The target was 5-deoxy-glucuronate isomerase from Vallitalea.

Target sequence: MVVRREKEYEYGYNPITELEGKHSEMKMDMGIIRVKEDYVYENAEPKERAILLINGNIKFQWDDKEAIVKRDSCFDENPICLHMPKDKKVIITGLSESELCYEAVCNDNVFDTKLYEGEDCNSDVFGKDTLSNTSIRTVRTIIDDDIAPYSNLVIGEVINHPGKWSSYPPHYHVQPEVYYYKFLPDSGFGFSLIGDEVSKVENRSVSLVTSNVVHPQCSAPGYAMYYVWMIPHLKEKRWLKDRIFEDKHKWLCEKDAKIWYQK

Starting binder, a nanobody (VHH) numbered sequentially along its chain: QVQLQESGGGLVQPGGSLRLSCAASGRGFIIYSASWFRQAPGKEREFVATARWRRNRTFYADSVQGRFTVSRDNAKNTVYLQMNSLKPEDTAVYYCAIVTRENAPDYFTYWGQGTQVTVSS

Predicted starting complex, target first:
């Protein structure tokens, strides 16, 4: 299912999925936070939270610490994300027009709050020199089981190169997944195939991928597609990069796959 | 099914040491990772340490860094927590959690019953 939004989000928190509300099958609270100069947002929910700066200039405050951070482009710059256990109070003060992505999950474990910046995140280029470079994307992993084994959430970013595919070849996993989209230029669009349903995605769209549903996607030629990818670990089944590829498309994973080209 | 047996808890004086063990038993599994958590009376469960089987990675909470060491014995499917320079605030029930791989892509998390550690004079 794709949720589209034509207008800007409101200042403050804009919920999209809720653990105990709408789209609860996604097993997370997910939303967008907007702040502007001198706008103050406070959060101390009884949940593990990750708050990712999409763009802008803000101050994070937690405990007796603070950090002033700036991100001009989610396409060109490394992610900046604050990760906190349940009940930890966080204050966000806008220093300019700024947008953040929020993910929260149930986690009763206590752990150290951490600000993730540039060197704290993994970045890998996928799909280069395969499939005639039709699936090139940059995958940034901010928090996963390898980086934070005490966490019950996964959050990362993908830069889908213009006109290319990602989440490809088609695969699924038992954990649900949420995507939040941005485009460059911001008039851009793409297509999200969720199961058998194709939907247009555009700036501020959200994809809701339910358990065990295939979810390949692509961007229109000329438009780079950015998305935040968010996965909850399930109580008995953590997400450990355990993607299941559809049998009929597995041949695309072979080094010597014979792909038709016009001679 | 995988079953976990924790041992090695007890009473120790401040500055002392203890070694906790968590033995996994059962059939048809490979350990992916093992973690230690602790819970003191009236407090939330707190992350302590993790050992990863791949690349031999370890991770520690700030409160135990440099004092605790997690290790493993692959032949025995056993994880250890060496606790040195113990403090009264380390008093808690310690739990192990083991992530197994039983069939690709199936990963499962198992929890032990806990072992009491008490640090007092």
């Amino acid at each position: 299912m794709v949720v589209r939004r034509e207008k800007e989000y409101e200042y403050g928190y804009n919920p999209i999925t809720e653990l105990e509300g709408k789209h609860s099958e996604m097993k997370m609270d997910m939303g967008i936070i907007r702040v502007k100069e001198d706008y103050v947002y406070e959060n101390a929910e009884p949940k593990e939270r990750a708050i990712l700066l999409i763009n802008g200039n803000i101050k994070f405050q937690w405990d007796d610490k603070e950090a002033i951070v700036k991100r001009d482009s989610c396409f060109d710059e490394n992610p900046i994300c604050l990760h906190m256990p349940k009940d930890k109070k966080v204050i966000i003060t806008g220093l300019s027009e700024s947008e953040l992505c929020y993910e929260a999950v149930c986690n009763d474990n206590v752990f150290d709050t951490k600000l993730y910046e540039g060197e704290d995140c993994n970045s890998d280029v996928f799909g280069k020199d395969t499939l005639s470079n039709t699936s090139i994307r940059t995958v940034r992993t901010i928090i996963d089981d390898d980086i934070a084994p005490y966490s019950n959430l996964v959050i990362g970013e993908v830069i889908n190169h213009p006109g290319k595919w990602s989440s490809y070849p088609p695969h699924y996993h038992v954990q649900p997944e949420v995507y939040y989209y941005k485009f460059l230029p911001d008039s851009g669009f793409g297509f999200s195939l969720i199961g058998d349903e194709v939907s247009k995605v555009e700036n501020r769209s959200v994809s809701l991928v339910t358990s065990n549903v295939v979810h390949p996607q692509c961007s229109a030629p000329g438009y780079a597609m950015y998305y935040v990818w968010m996965i909850p670990h399930l109580k008995e089944k953590r997400w450990l990069k355990d993607r299941i590829f559809e049998d009929k498309h597995k041949w695309l994973c072979e080094k010597d796959a014979k792909i038709w080209y016009q001679k | 099914q995988v079953q976990l047996q924790e041992s090695g808890g007890g009473l120790v004086q401040p500055g002392g040491s203890l070694r906790l063990s968590c033995a996994a038993s059962g059939r048809g599994f490979i350990i992916y990772s093992a973690s230690w958590f602790r819970q003191a009376p009236g407090k939330e469960r707190e992350f302590v340490a993790t050992a990863r089987w791949r690349r031999n990675r370890t991770f520690y909470a700030d409160s135990v860094q440099g004092r605790f060491t997690v290790s493993r014995d692959n032949a025995k499917n056993t994880v250890y927590l060496q606790m040195n320079s113990l403090k009264p605030e380390d008093t808690a029930v310690y739990y192990c959690a083991i992530v197994t791989r039983e069939n690709a892509p199936d990963y499962f998390t198992y929890w032990g019953q806990g072992t009491q550690v008490t640090v007092s004079s």

All structures and binding effects described here were computed, not measured.

In round 1, predicted binding to the target under T100->V + D106->E was greatly improved, and this variant became the current lead. In the binder's CDR3, D106 had only grazed target K237, whereas the longer E106 packed against it, plausibly because an extra methylene brought the acid closer to the lysine. Neither threonine nor valine at binder position 100 made lasting contact. Elsewhere, binder R55 gained a salt bridge to target D146, binder Y107 a main-chain hydrogen bond to target R238, and binder F108 packing on target K237. The contributions of the two changes were not separated.

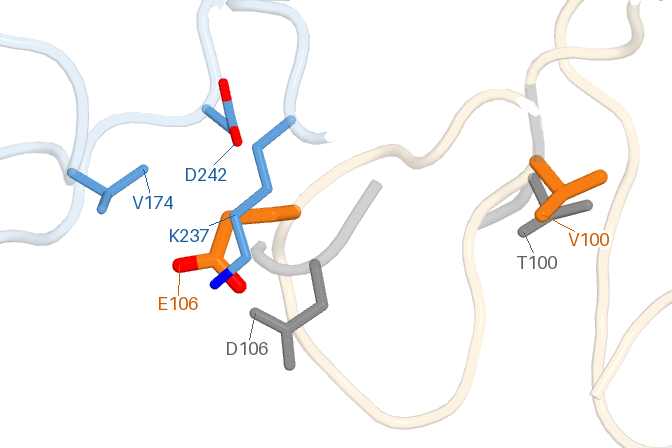
D106->E and T100->V near target V174, K237 and D242, with old side chains in gray, new ones in orange and target residues in blue. Each close-up shows one of several predicted models, with close polar atoms joined by dashes; the text counts only contacts that most of the models share.

In round 2, the modelled interaction between the target and the R52->S + Y107->D variant suffered severely, and the current lead was kept. R52, in CDR2, had engaged target D145 and D146 through salt bridges, packing and hydrogen bonds to their backbone; serine scarcely reached D146. In CDR3, aspartate kept Y107's packing on target L240 but lost its contacts with target R238 and D242. The pose shifted, and binder Y32, F59 and F108 also lost packing. Both changes made the binder more negative beside acidic target residues, a likely liability.

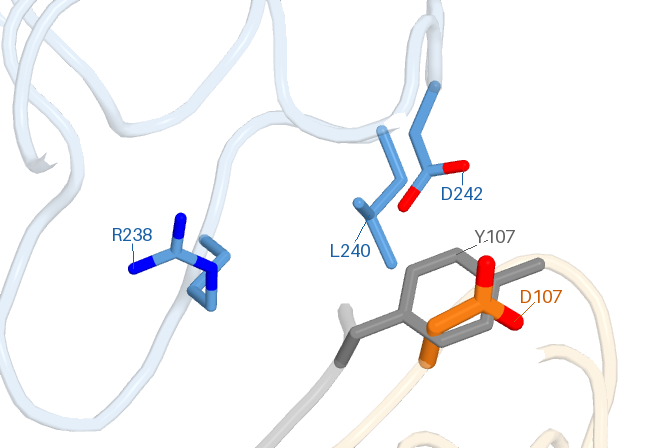
Y107->D with target R238, L240 and D242.

In round 3, P105->V + F108->E was evaluated for its predicted effect on binding, and the call was strongly unfavorable. In the current lead's CDR3, P105 lay at the margin of target D242 and I244, while F108 rested against target E236 and K237. The variant could not be placed reliably on the target, leaving no new contacts to examine and no way to assign the loss to either change.

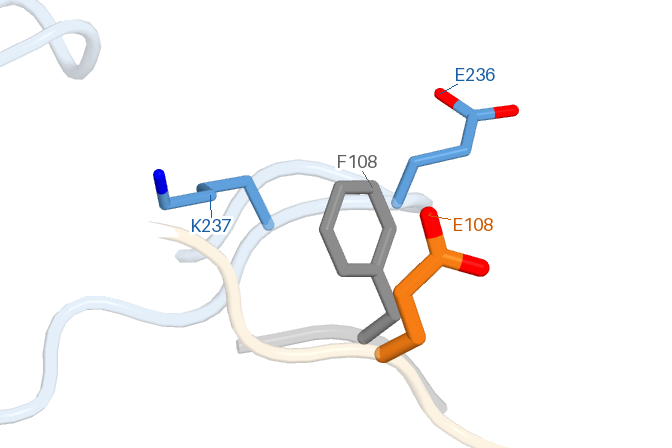
F108->E with target E236 and K237.

In round 4, predicted binding under F59->W + F108->D was roughly preserved, and the current lead was unchanged. In CDR2, tryptophan retained the packing of F59 on target P149 and added a hydrogen bond to the backbone of target I147. Aspartate gave up the packing of F108 and only brushed target E236, and binder Y107 lost its hydrogen bond to target R238. A gain at one position may have offset a loss at the other, or both may have mattered little.

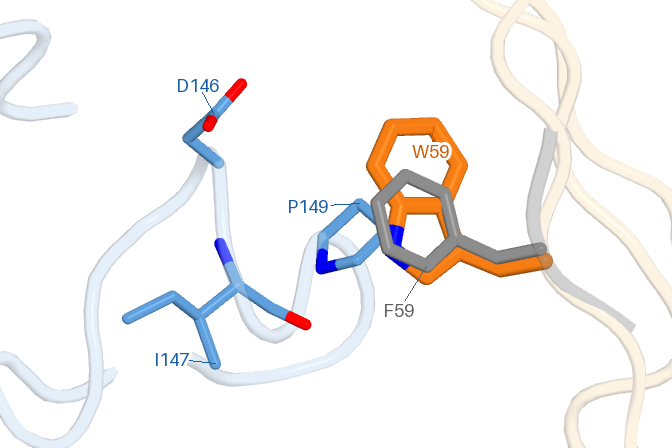
F59->W with target D146, I147 and P149.

In round 5, the computed interaction between the target and the Y32->R + P105->L variant suffered heavily, and neither change was kept. Y32, in CDR1, had packed on target L240, and binder P105 had lightly touched target D242 and I244. No dependable pose emerged. Arginine would be a poorer partner for a leucine, and replacing proline could alter the shape of CDR3, but this pair could not distinguish those explanations.

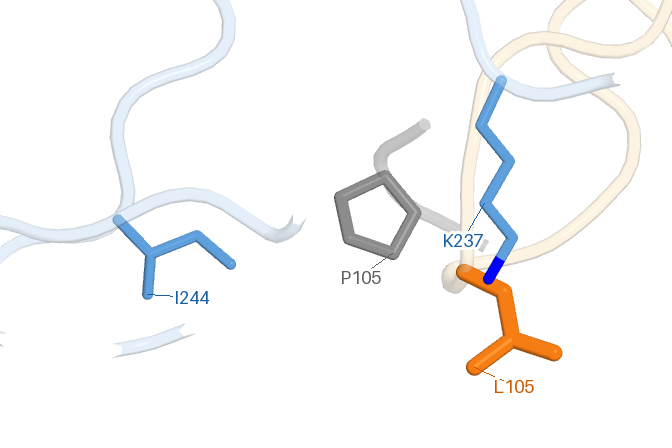
P105->L, laid onto the earlier design's pose, with target K237 and I244.

In round 6, P105->I was assessed alone, and the prediction was unfavorable. Isoleucine packed on target I244, which proline had only skimmed, yet binder Y107 lost its main-chain hydrogen bond to target R238 and binder F108 its packing on target K237. Proline restricts the backbone, so its value may have lain in positioning the neighboring CDR3 residues. The added hydrophobic contact did not compensate, and P105 was retained.

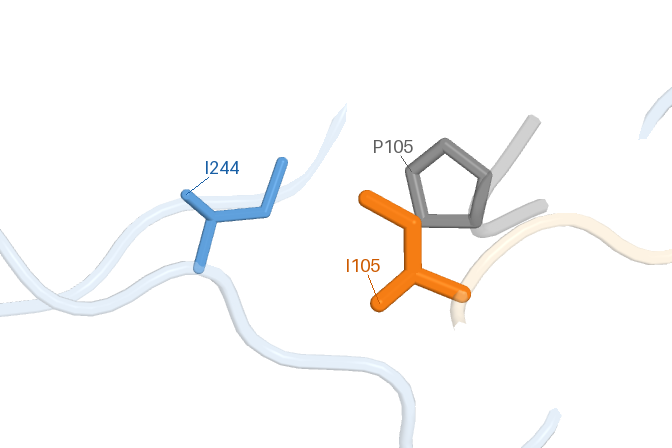
P105->I with target I244.

In round 7, predicted binding under R55->P + Y107->L was severely impaired, and the current lead stood. Binder R55, in CDR2, had formed a salt bridge with target D146, and binder Y107 had lain across target L240 and D242 while hydrogen bonding to the backbone of R238. The variant had no trustworthy pose. The pair removed both a complementary charge and a broad aromatic surface, and proline might also have distorted CDR2.

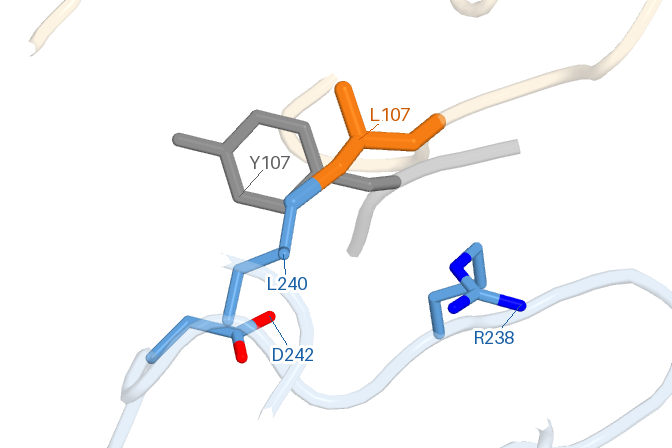
Y107->L with target R238, L240 and D242.

In round 8, the modelled interaction between the target and the Y32->M variant suffered, and the change was discarded. Tyrosine had packed on target L240, but methionine held no steady contact despite being hydrophobic. The contacts of binder Y107 with target R238 and of binder F108 with target K237 were also lost. A rigid ring probably suited this site better than a flexible chain and may have helped to support CDR3.

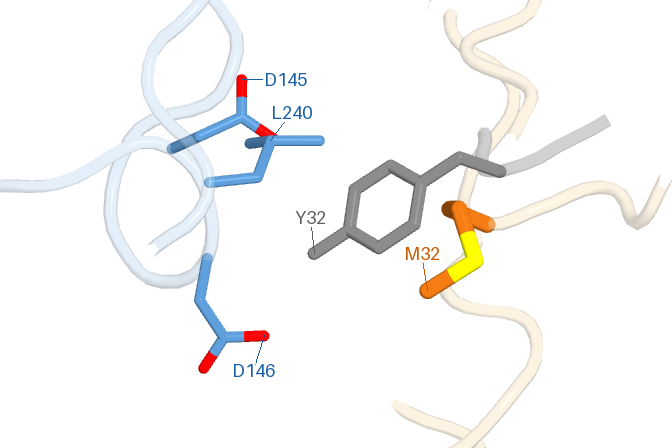
Y32->M with target D145, D146 and L240.

In round 9, R52->L + V99->L was evaluated, and the computed effect on binding was strongly unfavorable, so neither change was adopted. Leucine at binder position 52 lost the arginine's salt bridges and hydrogen bonds to target D145 and D146, leaving only a faint contact with D146. In CDR3, L99 packed on target R238 and L240, which valine had just touched. Binder F59 gained packing on target I147, and binder Y107 exchanged its hydrogen bond to target R238 for one to D242, while binder F108 left target K237. The new contacts apparently could not make up for those lost.

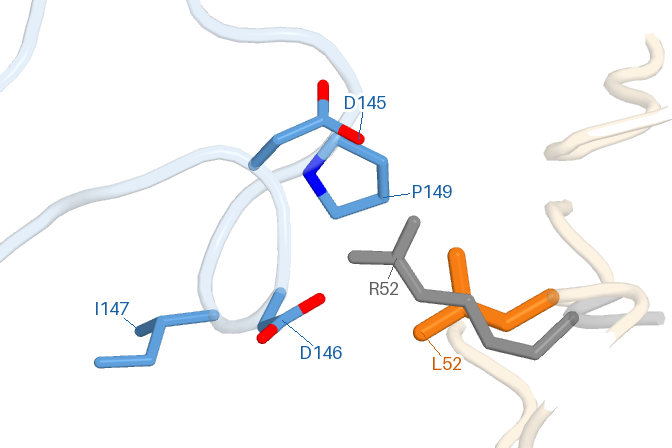
R52->L with target D145, D146, I147 and P149.

In round 10, predicted binding under R52->S alone was impaired, and arginine was retained. Short, uncharged serine again barely reached target D146 and reproduced none of the network around D145 and D146. Binder Y32 also lost its packing on target L240, and binder Y107 its hydrogen bond to target R238. This isolated a cost of removing R52. The loss was smaller than in round 2, suggesting that Y107->D had done additional harm there.

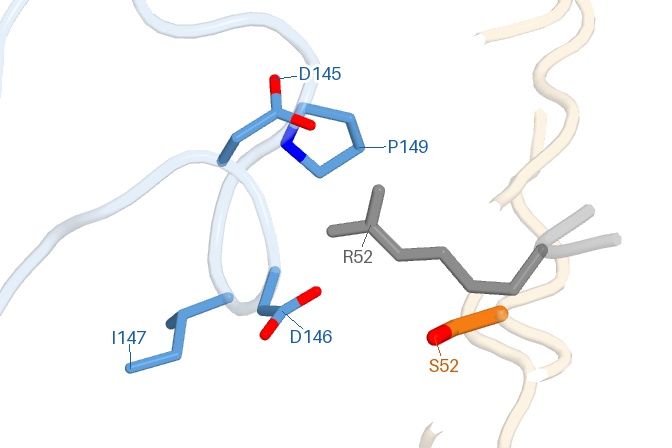
R52->S with target D145, D146, I147 and P149.

In round 11, the predicted interaction between the target and the F59->S variant was essentially unaffected, and the current lead remained. Serine gave up the ring's packing on target P149 and made no persistent contact. Binder R52 lost its salt bridge and hydrogen bond to target D145, while framework E44 shifted its packing from target V110 to K86 and approached the like-charged D108. The contacts did not explain why these losses cost so little, but an aromatic residue at position 59 appeared dispensable.

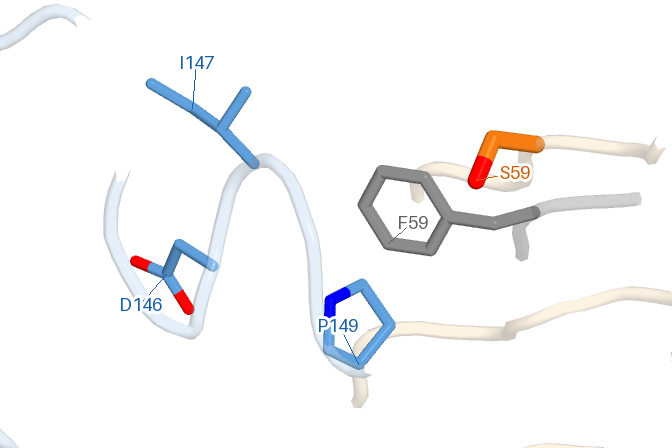
F59->S with target D146, I147 and P149.

In round 12, R55->Y was assessed, and the predicted effect on binding was strongly unfavorable, leaving the current lead in place. The arginine's salt bridge to target D146 gave way to a glancing contact from tyrosine. Binder F59 also left target P149, and binder Y107 lost its hydrogen bond to target R238. As a single change, this pointed to a need for positive charge at position 55, consistent with round 7.

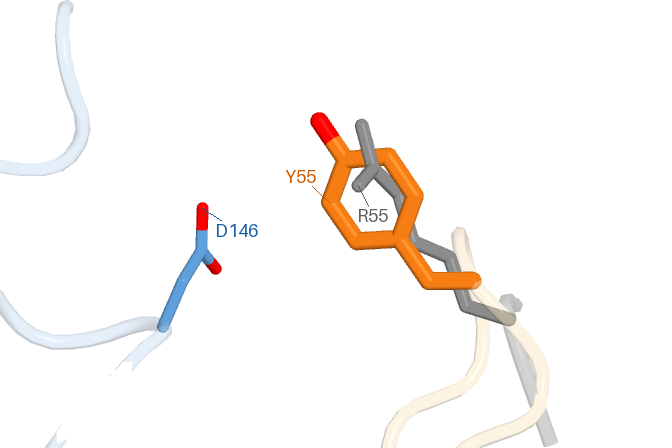
R55->Y with target D146.

In round 13, modelled binding under P105->L alone was severely impaired, and the change was rejected. Although proline had made only slight contact with target D242 and I244, the leucine variant yielded no credible pose. This change was therefore sufficient to account for round 5, leaving the effect of Y32->R unresolved. The results with valine, isoleucine and leucine all fitted a role for P105 in shaping the loop.

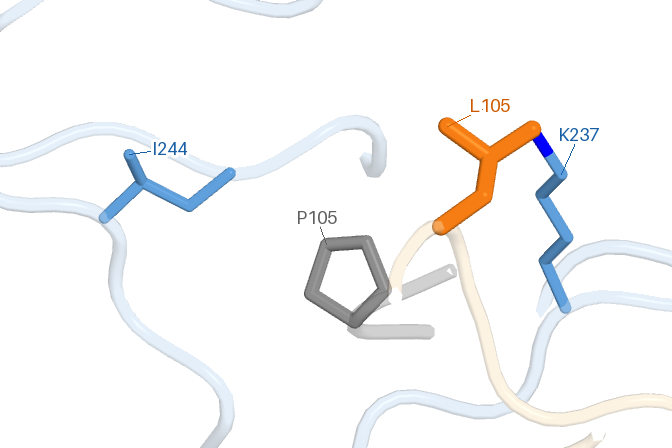
P105->L, laid onto the earlier design's pose, with target K237 and I244.

In round 14, the computed interaction between the target and the Y32->E + F59->L variant suffered, and the current lead was kept. Glutamate, like methionine earlier, lost the packing of Y32 on target L240. Leucine at binder position 59 packed on target Y150 instead of P149, and binder E44 gained packing on target K86. Because position 59 had tolerated serine, Y32->E was the likelier cause, although it was not tested alone.

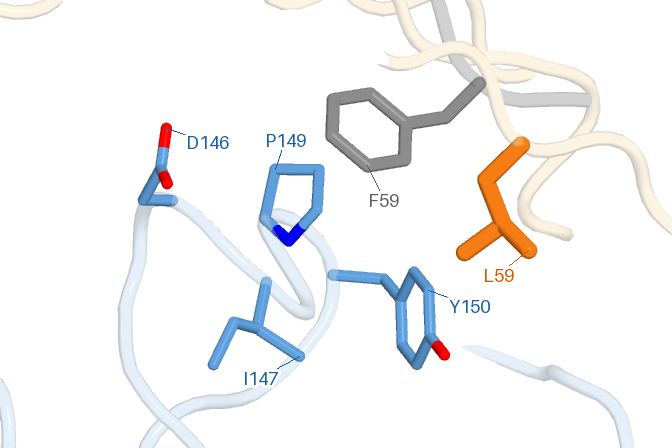
F59->L with target D146, I147, P149 and Y150.

In round 15, F108->Y was evaluated for its predicted effect on binding, and the call was favorable, making this variant the current lead. Phenylalanine had packed on target E236 and K237, whereas tyrosine packed on K237 alone. A hydroxyl may suit these charged surroundings, but it formed no identified hydrogen bond, and the contacts did not account for the gain.

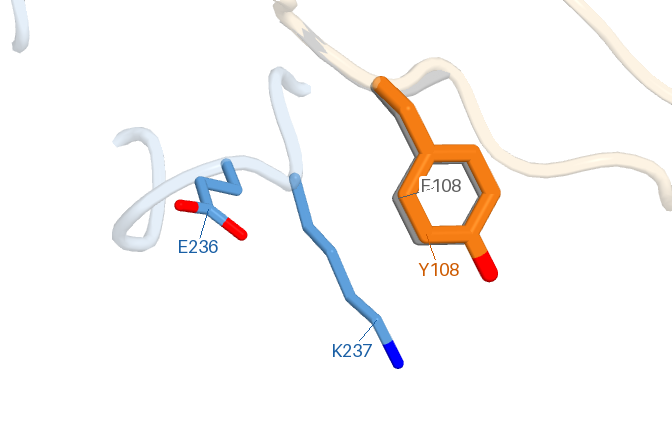
F108->Y with target E236 and K237.

The best design overall carried T100->V + D106->E + F108->Y. It was predicted to bind far better than the starting nanobody, with moderate confidence in the modelled interface.

Final sequence: QVQLQESGGGLVQPGGSLRLSCAASGRGFIIYSASWFRQAPGKEREFVATARWRRNRTFYADSVQGRFTVSRDNAKNTVYLQMNSLKPEDTAVYYCAIVVRENAPEYYTYWGQGTQVTVSS

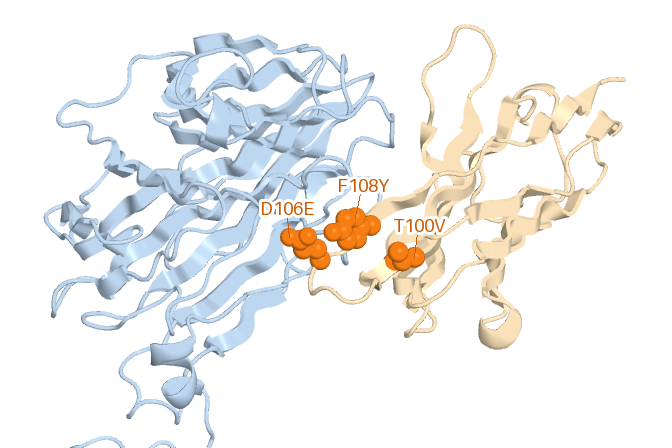
The whole final complex, with the target in pale blue, the binder in pale orange and side chains that differ from the start as orange spheres.

Taken together, the predictions favored positive charge in CDR2 facing the target's acidic D145 and D146. In the final model, binder R52 formed a salt bridge with D145, and binder R55 and the untested R57 with D146. Around target L240 they favored the aromatic rings of binder Y32 and Y107, although Y107 was changed only in pairs. At target K237 they favored binder E106, salt-bridged in the final model and introduced together with V100, and a tyrosine at position 108. Proline was preferred at binder position 105, probably for loop shape, while position 59 was permissive.

Binder framework residues F37, E44, R45, F47 and D62 collectively contacted target K86, N109, V110, D112 and Y150, and CDR2 residue T50 rested on target P149, but none was varied. The predictions argued against neutralizing R52 or R55, removing the rings beside target L240, or exchanging P105 for a branched hydrophobic residue, even one that added packing.